# Design review: an antibody Fv against a DUF2087 protein

The target was the DUF2087 domain-containing protein from Vagococcus hydrophili.

Target sequence: MDEIKKKYFKDNRLTVIPKKEKNKLEVFSYCASFFEEDKEYSEVEINEVIMAFYDDYSIIRRYLVDYHFLERDKYGKVYKKTAKSS

Starting Fv, numbered sequentially along each chain: VH: QVQLKQSGPGLVQPSQSLSITCTVSGFSLTKYGVHWVRQSPGKGLEWLGLIWLRGLTFYSPAFISRLSISEDNSKSQVFFKMNSLQADDTAIYFCARKGDKEAGRYMAYWGQGTSVTVSS VL: DIVMTQSQKFMSTTVGDRVSITCKASQNVNNYLAWYQQKPGQSPKLLIYSASNRFTGVPDRFTGSGSGTDFTLTISNMQSEDLADYFCQQFYSLRSSTFGGGTKLEIK

Backbone model:
Amino acid sequence: MDEIKKKYFKDNRLTVIPKKEKNKLEVFSYCASFFEEDKEYSEVEINEVIMAFYDDYSIIRRYLVDYHFLERDKYGKVYKKTAKSS
Amino acid sequence: QVQLKQSGPGLVQPSQSLSITCTVSGFSLTKYGVHWVRQSPGKGLEWLGLIWLRGLTFYSPAFISRLSISEDNSKSQVFFKMNSLQADDTAIYFCARKGDKEAGRYMAYWGQGTSVTVSS
Amino acid sequence: DIVMTQSQKFMSTTVGDRVSITCKASQNVNNYLAWYQQKPGQSPKLLIYSASNRFTGVPDRFTGSGSGTDFTLTISNMQSEDLADYFCQQFYSLRSSTFGGGTKLEIK
Repeated sequence: MDEIKKKYFKDNRLTVIPKKEKNKLEVFSYCASFFEEDKEYSEVEINEVIMAFYDDYSIIRRYLVDYHFLERDKYGKVYKKTAKSS
Repeated sequence: QVQLKQSGPGLVQPSQSLSITCTVSGFSLTKYGVHWVRQSPGKGLEWLGLIWLRGLTFYSPAFISRLSISEDNSKSQVFFKMNSLQADDTAIYFCARKGDKEAGRYMAYWGQGTSVTVSS
Repeated sequence: DIVMTQSQKFMSTTVGDRVSITCKASQNVNNYLAWYQQKPGQSPKLLIYSASNRFTGVPDRFTGSGSGTDFTLTISNMQSEDLADYFCQQFYSLRSSTFGGGTKLEIK
């Protein structure tokens, strides 16, 4: 995790989205660490957390959902962090 | 139990910086964000900012250019620094822990306050 | 900025009475509204969150109501220890929050 922060972040801001899939997974796994476990988020709340580290929040939100770090309901009203172990 | 204890100066000269340390106990900074709020006779209560998980920060637009919030999880400390103080920055400054899940954005547990006077 | 207005700066009441303190937002804040109590020389204490939910340890006589722009804190069966300043706060966005100017509650 510290290696990902050193390579892709400056002052807690993501500087680049990697092109290679393996690197994307590592970066977005790190981004997921900014979210609380077992908390329901509105889309506005998700966007506000992402904006603290990346200006184009919609692309990051889409990646986090598509790569299964976040789940959202049918209507896009409720998001939560995907459970990793249970 | 949850406690937030503040240390810092009482008197600051104009254009100087204010630094306050909030030392926390009864919870982990890895699980709870910490807010900063000030209170003055002229302006009442003003929300200043929040330090979030992994050191993410949210700053009020009115203060973002001169405010810095940081933490040291190993010492259970949150650090507040505000630059370029003027007379109207005279206030009591508080740190406060966010509530649990349902109360999660609000200030549930407060430090005792740090009274700051900017001499004019 | 969202301006929070508490139109009454001071309210006089009697022990045992019902008191209602109002707070108006300049725009819709849904239910992202809290009420705080502050006694002289003390830090604020959270009373009500999300417009209507009592925080832990808050007596049943404190009730929050309203949504959108108009909010009310009601204290039933007013007690002498309820002498305090009361503030509303909107926290609609994580990037910005504002407080009302406060209402000082006094006993006649």

All structures and binding outcomes here were predictions, with no experimental measurements behind them.

## Step 1

The first changes were heavy-chain R54->L/L56->I/F58->V. R54 had hydrogen-bonded to target S33 and lain against F34, L56 had touched F34, A52 and F53, and F58 had covered E48, V49 and A52.

With these changes, the binder was predicted to grip the target far worse, and the starting design remained the template. No reliable pose emerged. Losing the hydrogen bond or the aromatic ring may have been responsible.

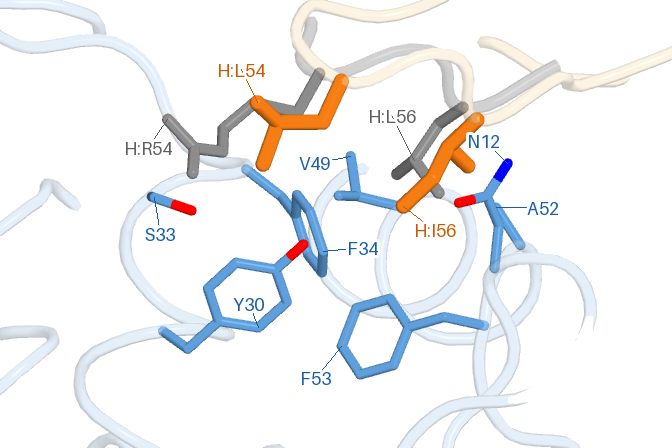
Heavy-chain R54->L/L56->I near target S33, F34 and A52, with old side chains gray, new ones orange and target residues blue. The close-ups each come from a single predicted structure, whose polar contacts are dashed; the discussion ignores those that don't recur across predictions.

## Step 2

Consider heavy-chain G55->S/L56->M with light-chain R95->Y. The G55 backbone had hydrogen-bonded to target N12, L56 had occupied the F34 patch, and R95 had bonded to the backbone of target M51.

Relative to the template, predicted affinity was neither raised nor lowered, and the changes were dropped. The pose shifted: S55 made no steady contact, M56 met target N12 and F34, and Y95 hydrogen-bonded to target R13 and D55. These bonds may have offset lost heavy-chain packing on target E36.

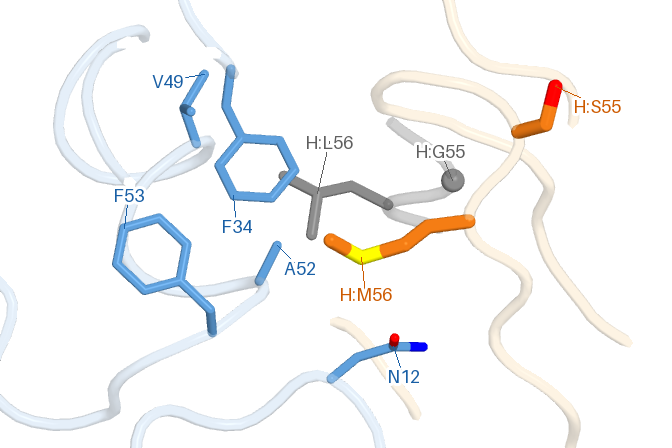
Heavy-chain G55->S/L56->M beside target N12, F34 and A52.

## Step 3

Light-chain S93->K replaced a serine that had hydrogen-bonded to target E48.

Where this change was made, predicted affinity slipped, so the serine stayed. The complex could not be placed with confidence. Although lysine complements glutamate in charge, it may have been a poor geometric substitute for the short hydroxyl contact.

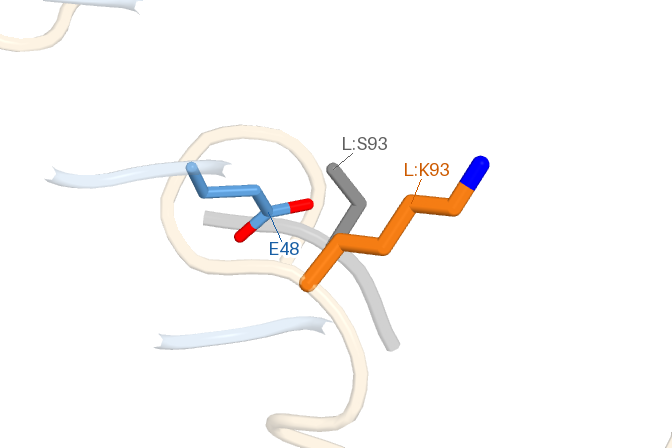
Light-chain S93->K beside target E48.

## Step 4

Heavy-chain Y32->R altered a CDR-H1 residue that had made no steady contact with the target.

With this change, the binder was predicted to grip far better, and it became the template. R32 lay against target E36 and hydrogen-bonded to the E37 backbone, while the heavy-chain G33 backbone gained a bond to E36. Losses included the salt bridge from heavy-chain K98 to E36. Arginine's reach, positive charge and hydrogen-bond donors probably suited the target's acidic E36, E37 and D38 loop.

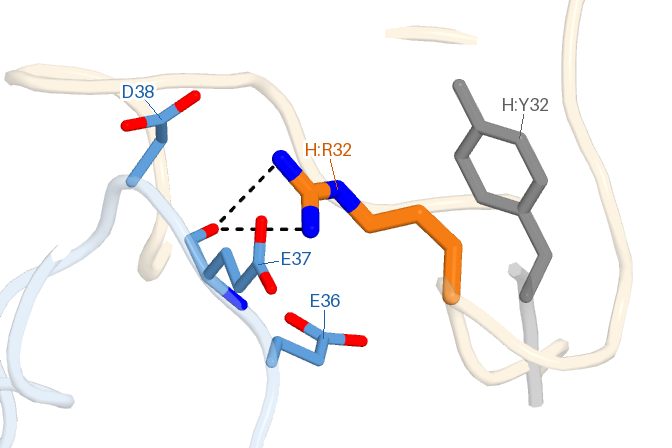
Heavy-chain Y32->R beside target E36, E37 and D38.

## Step 5

Consider heavy-chain R32->K/F58->H/R105->I. R32 had engaged target E36 and E37, F58 had rested on A52, and R105 had formed a salt bridge with E45.

Relative to the template, predicted affinity was greatly lowered, and nothing was kept. There was no dependable pose to inspect. Isoleucine could not have preserved the salt bridge, but its effect was inseparable from those of the other changes.

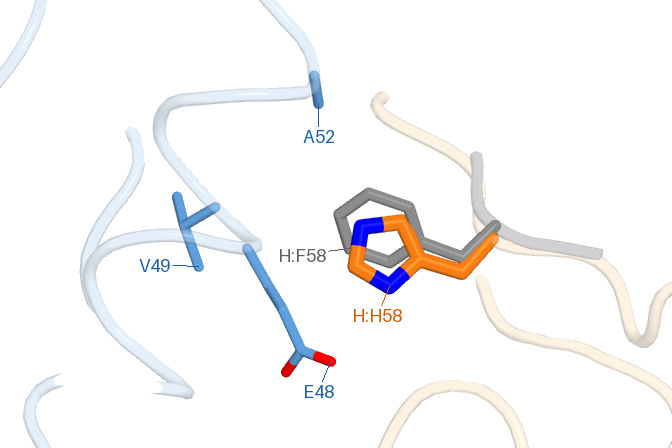
Heavy-chain F58->H, overlaid on the template's pose, near target E48, V49 and A52.

## Step 6

Heavy-chain W52->R/K98->T came with light-chain R95->K. W52 had bonded to the target F34 backbone and touched E36, Y41 and V49. K98 had sat near the like-charged target K39, and R95 had grazed E48.

Where these changes were made, predicted affinity climbed, and all three entered the template. R52 kept the F34 bond and added a salt bridge to target E36 and a hydrogen bond to Y41, though it also approached K39. T98 made no steady contact, and K95 settled against target E48. Better charge matching plausibly helped, but no single change could be credited.

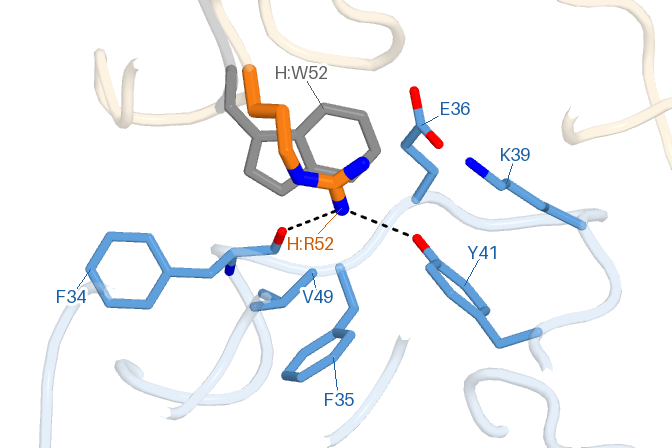
Heavy-chain W52->R among target F34, E36, K39, Y41 and V49.

## Step 7

Heavy-chain L56->I reshaped a CDR-H2 side chain that had touched target N12, F34 and A52.

With isoleucine, the binder was predicted to grip about the same, and leucine was retained. I56 still reached F34 and A52, suggesting that this hydrophobic patch accepted either shape. That pointed toward the other two changes as the trouble in step 1, although the template had since changed.

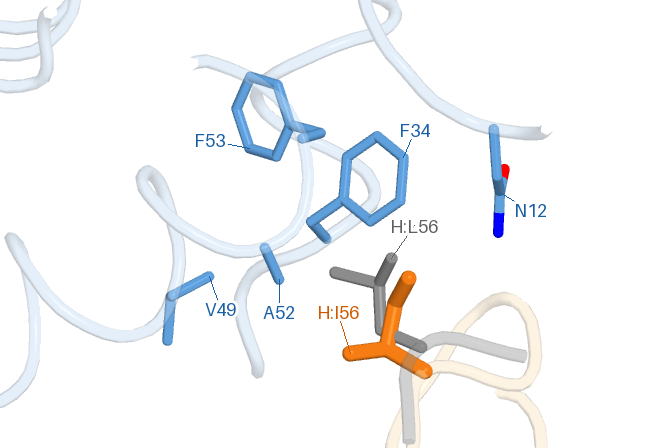
Heavy-chain L56->I near target N12, F34 and A52.

## Step 8

Consider heavy-chain L53->P with light-chain F91->L. L53 had lain along target F34, F35 and E36, whereas F91 had lacked a steady target contact.

Predicted affinity was raised relative to the template, and both changes were carried forward. P53 touched only E36, and L91 brushed target E45. Heavy-chain R32 now formed a salt bridge with E36, and heavy-chain K31 bonded backbone to backbone with target E37, while heavy-chain R52 kept only its contact with V49. Proline may have adjusted how the loops sat, but neither change was tested alone.

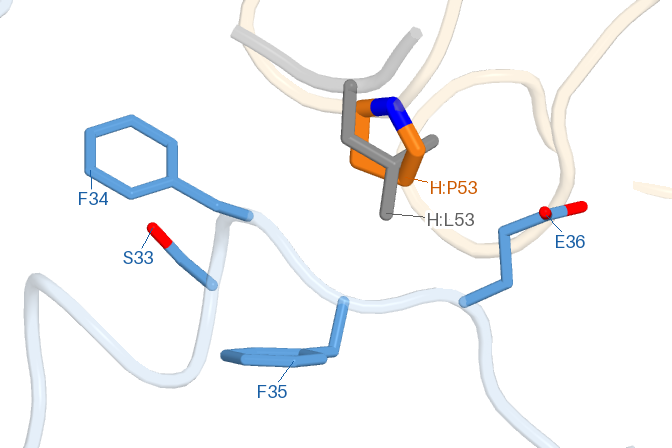
Heavy-chain L53->P alongside target F34, F35 and E36.

## Step 9

Heavy-chain R32->W replaced the arginine that had paired with target E36.

Where this change was made, predicted affinity fell sharply, and the template stood. W32 only skimmed E36, and heavy-chain K31 lost its bond to target E37. Heavy-chain R52 picked up a salt bridge to E36, which apparently could not make up for a bulky, neutral ring at position 32.

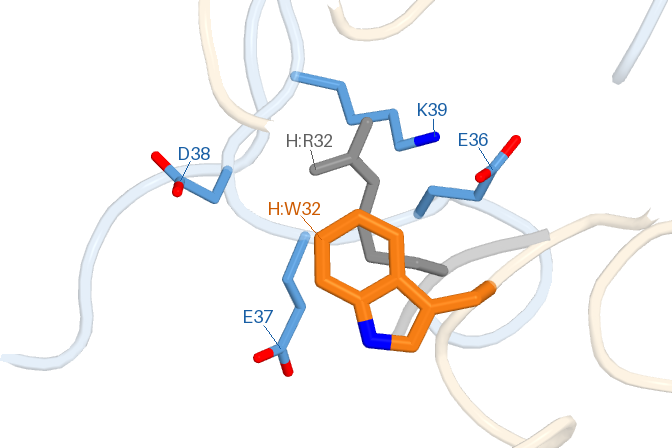
Heavy-chain R32->W beside target E36, E37, D38 and K39.

## Step 10

Heavy-chain R32->I/G33->F/R105->L put hydrophobic residues at three polar contacts. R32 and R105 had formed salt bridges with target E36 and E45, respectively, and the G33 backbone had bonded to E36.

With these changes, the binder was predicted to grip far worse, and they were discarded. No trustworthy pose was found. Depriving two target carboxylates of their partners was a likely cause, and crowding by F33 may have added to it.

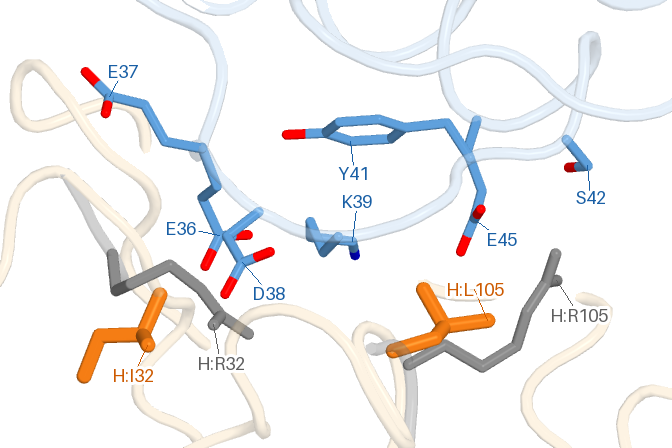
Heavy-chain R32->I/R105->L, overlaid on the template's pose, near target E36, Y41 and E45.

## Step 11

Consider heavy-chain R32->H with light-chain S93->R/K95->Y. R32 had paired with target E36, while S93 had hydrogen-bonded to target E48 and K95 had leaned against it.

Relative to the template, computed affinity was much lower, so none was adopted. H32 made only glancing contact with the acidic loop. R93 formed a salt bridge with E48 and Y95 kept the packing there, but light-chain contacts with target Y41 and V44 disappeared. The shorter, mostly neutral histidine was a likely cause, though the light-chain changes may have contributed.

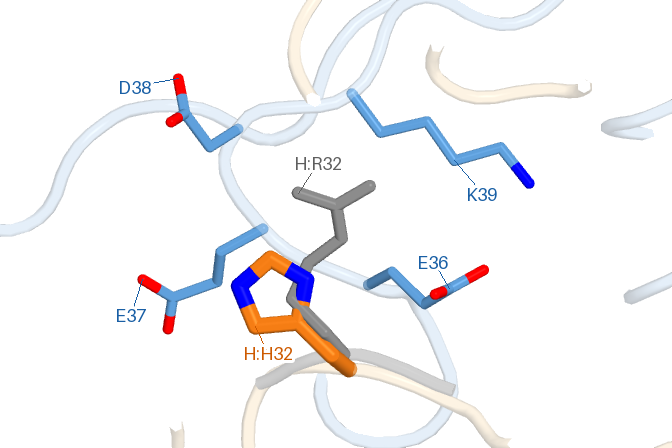
Heavy-chain R32->H near target E36, E37 and D38.

## Step 12

Heavy-chain R32->H/K101->Y/E102->K spanned CDR-H1 and CDR-H3. R32 had bridged to target E36, K101 had bonded backbone to backbone with D38 and E40, and E102 had sat near the like-charged E40.

Where these changes were made, predicted affinity slipped, and the template was kept. H32 scarcely reached the target, Y101 preserved the backbone bonds, and K102 formed a salt bridge with E40. The loss was smaller than in step 11, perhaps because a repulsion became an attraction, but that change was not isolated.

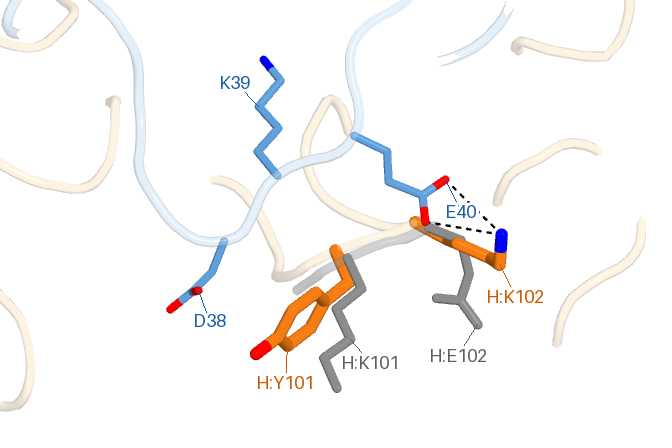
Heavy-chain K101->Y/E102->K beside target D38, K39 and E40.

## Step 13

Heavy-chain R52->F was combined with light-chain Y92->T/L94->I. R52 had touched target V49, Y92 had covered V44, and L94 had contacted Y41 and E45 while its backbone bonded to E48.

With these changes, the modelled grip was about the same, and the template did not change. F52 lay against target E36 and V49, I94 reproduced the leucine's contacts, and T92 only grazed V44. Position 52 therefore seemed not to require a charge in this setting.

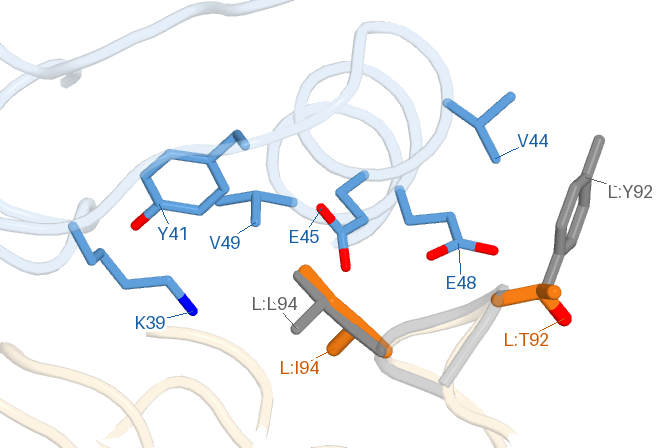
Light-chain Y92->T/L94->I near target Y41, V44, E45 and E48.

## Step 14

Consider heavy-chain R32->Y, which restored the starting residue in place of the salt-bridge partner of target E36.

Predicted affinity was lowered far below the template's, so arginine stayed. Y32 hardly touched E36, and the bond from heavy-chain K31 to target E37 was again lost. The result mirrored step 4 and suggested that the intervening changes had not made this arginine dispensable.

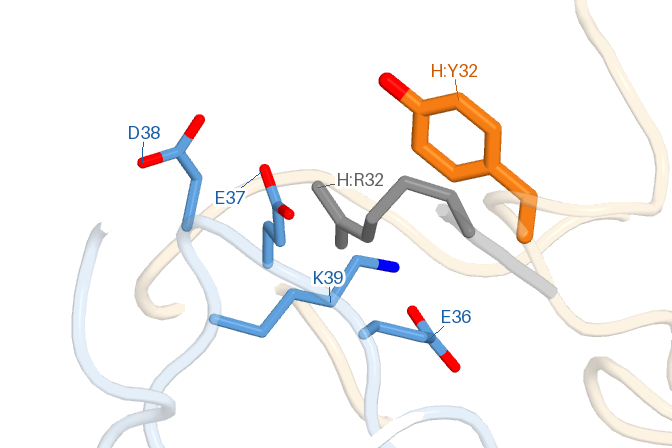
Heavy-chain R32->Y beside target E36, E37, D38 and K39.

## Step 15

Heavy-chain G33->L/D100->K replaced a glycine whose backbone had bonded to target E36 and an aspartate that had lain against the like-charged target D38.

Where these changes were made, predicted affinity dropped steeply, and both were left behind. L33 kept the backbone bond, K100 barely reached D38, and heavy-chain R32 gained a salt bridge to D38. However, heavy-chain P53 lost contact with E36, as did the light chain with target Y41 and V44. Bulk at position 33 may have unseated the binder, but the contacts did not clearly explain so large a loss.

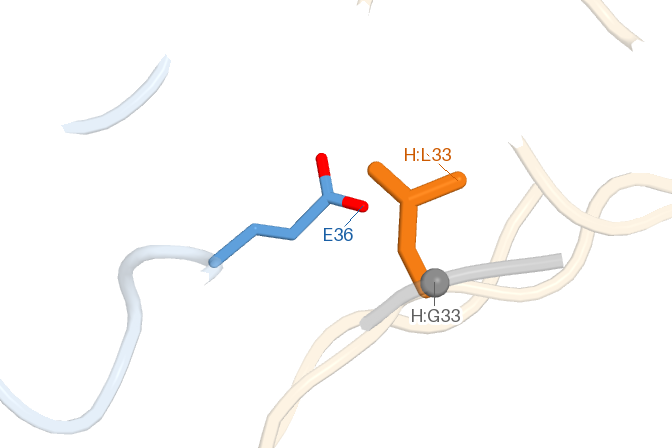
Heavy-chain G33->L beside target E36.

## Step 16

Heavy-chain L56->V/F58->Y came with light-chain Y92->N. L56 had touched target N12 and F34, F58 had rested on E48 and A52, and Y92 had covered V44.

With these changes, the binder was expected to grip about the same, and they were not kept. V56 contacted target F34 and A52, Y58 hydrogen-bonded to the E48 backbone, and N92 had no steady partner. Retaining an aliphatic residue at 56 and a ring at 58 may have been enough.

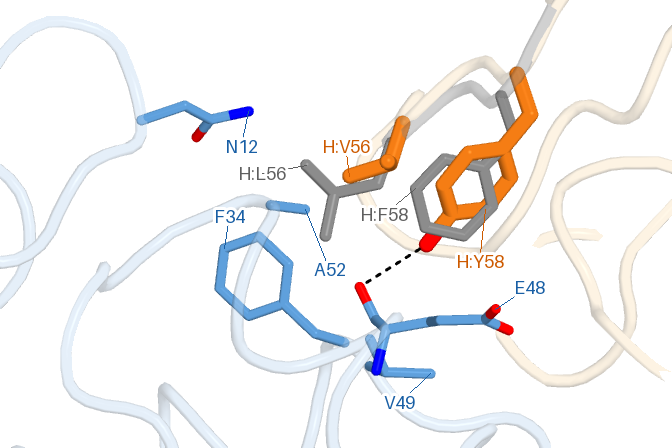
Heavy-chain L56->V/F58->Y near target F34, E48 and A52.

## The resulting design

The best design was the template from step 8, carrying heavy-chain Y32->R/W52->R/L53->P/K98->T and light-chain F91->L/R95->K. It was predicted to bind far better than the starting Fv, with a confidently modelled interface.

Final sequence: VH: QVQLKQSGPGLVQPSQSLSITCTVSGFSLTKRGVHWVRQSPGKGLEWLGLIRPRGLTFYSPAFISRLSISEDNSKSQVFFKMNSLQADDTAIYFCARTGDKEAGRYMAYWGQGTSVTVSS VL: DIVMTQSQKFMSTTVGDRVSITCKASQNVNNYLAWYQQKPGQSPKLLIYSASNRFTGVPDRFTGSGSGTDFTLTISNMQSEDLADYFCQQLYSLKSSTFGGGTKLEIK

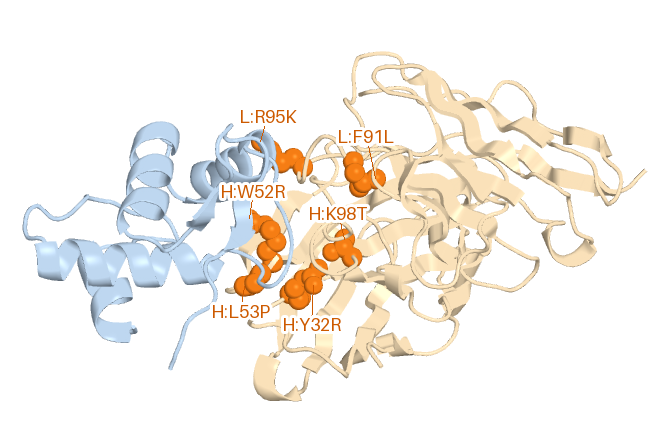
The whole final complex, with the target pale blue, the binder pale orange and side chains that differ from the start as orange spheres.

## What the target wanted from a binder

The predictions favored, above all, arginine at heavy-chain 32, facing target E36. Backbone hydrogen bonds from heavy-chain K31, G33, K101 and G104 held the same target loop, from E36 to E40. On the neighboring target helix, heavy-chain R105 paired with E45, and light-chain S93 and the L94 backbone bonded to E48. Heavy-chain R54 bonded to target S33, though neither it nor R105 was changed alone.

Packing positions appeared more tolerant. The predictions accepted leucine, isoleucine, valine or methionine at heavy-chain 56 against target F34, phenylalanine or tyrosine at heavy-chain 58, leucine or isoleucine at light-chain 94, and smaller residues at light-chain 92. Most of that evidence came from combined changes.

The clearest things to avoid were tryptophan or tyrosine at heavy-chain 32 and lysine at light-chain 93. Combined changes also argued, less firmly, against bulk at heavy-chain 33 and hydrophobic residues at heavy-chain 105. Although the site was acidic, the predictions favored positive charge only where it was well placed.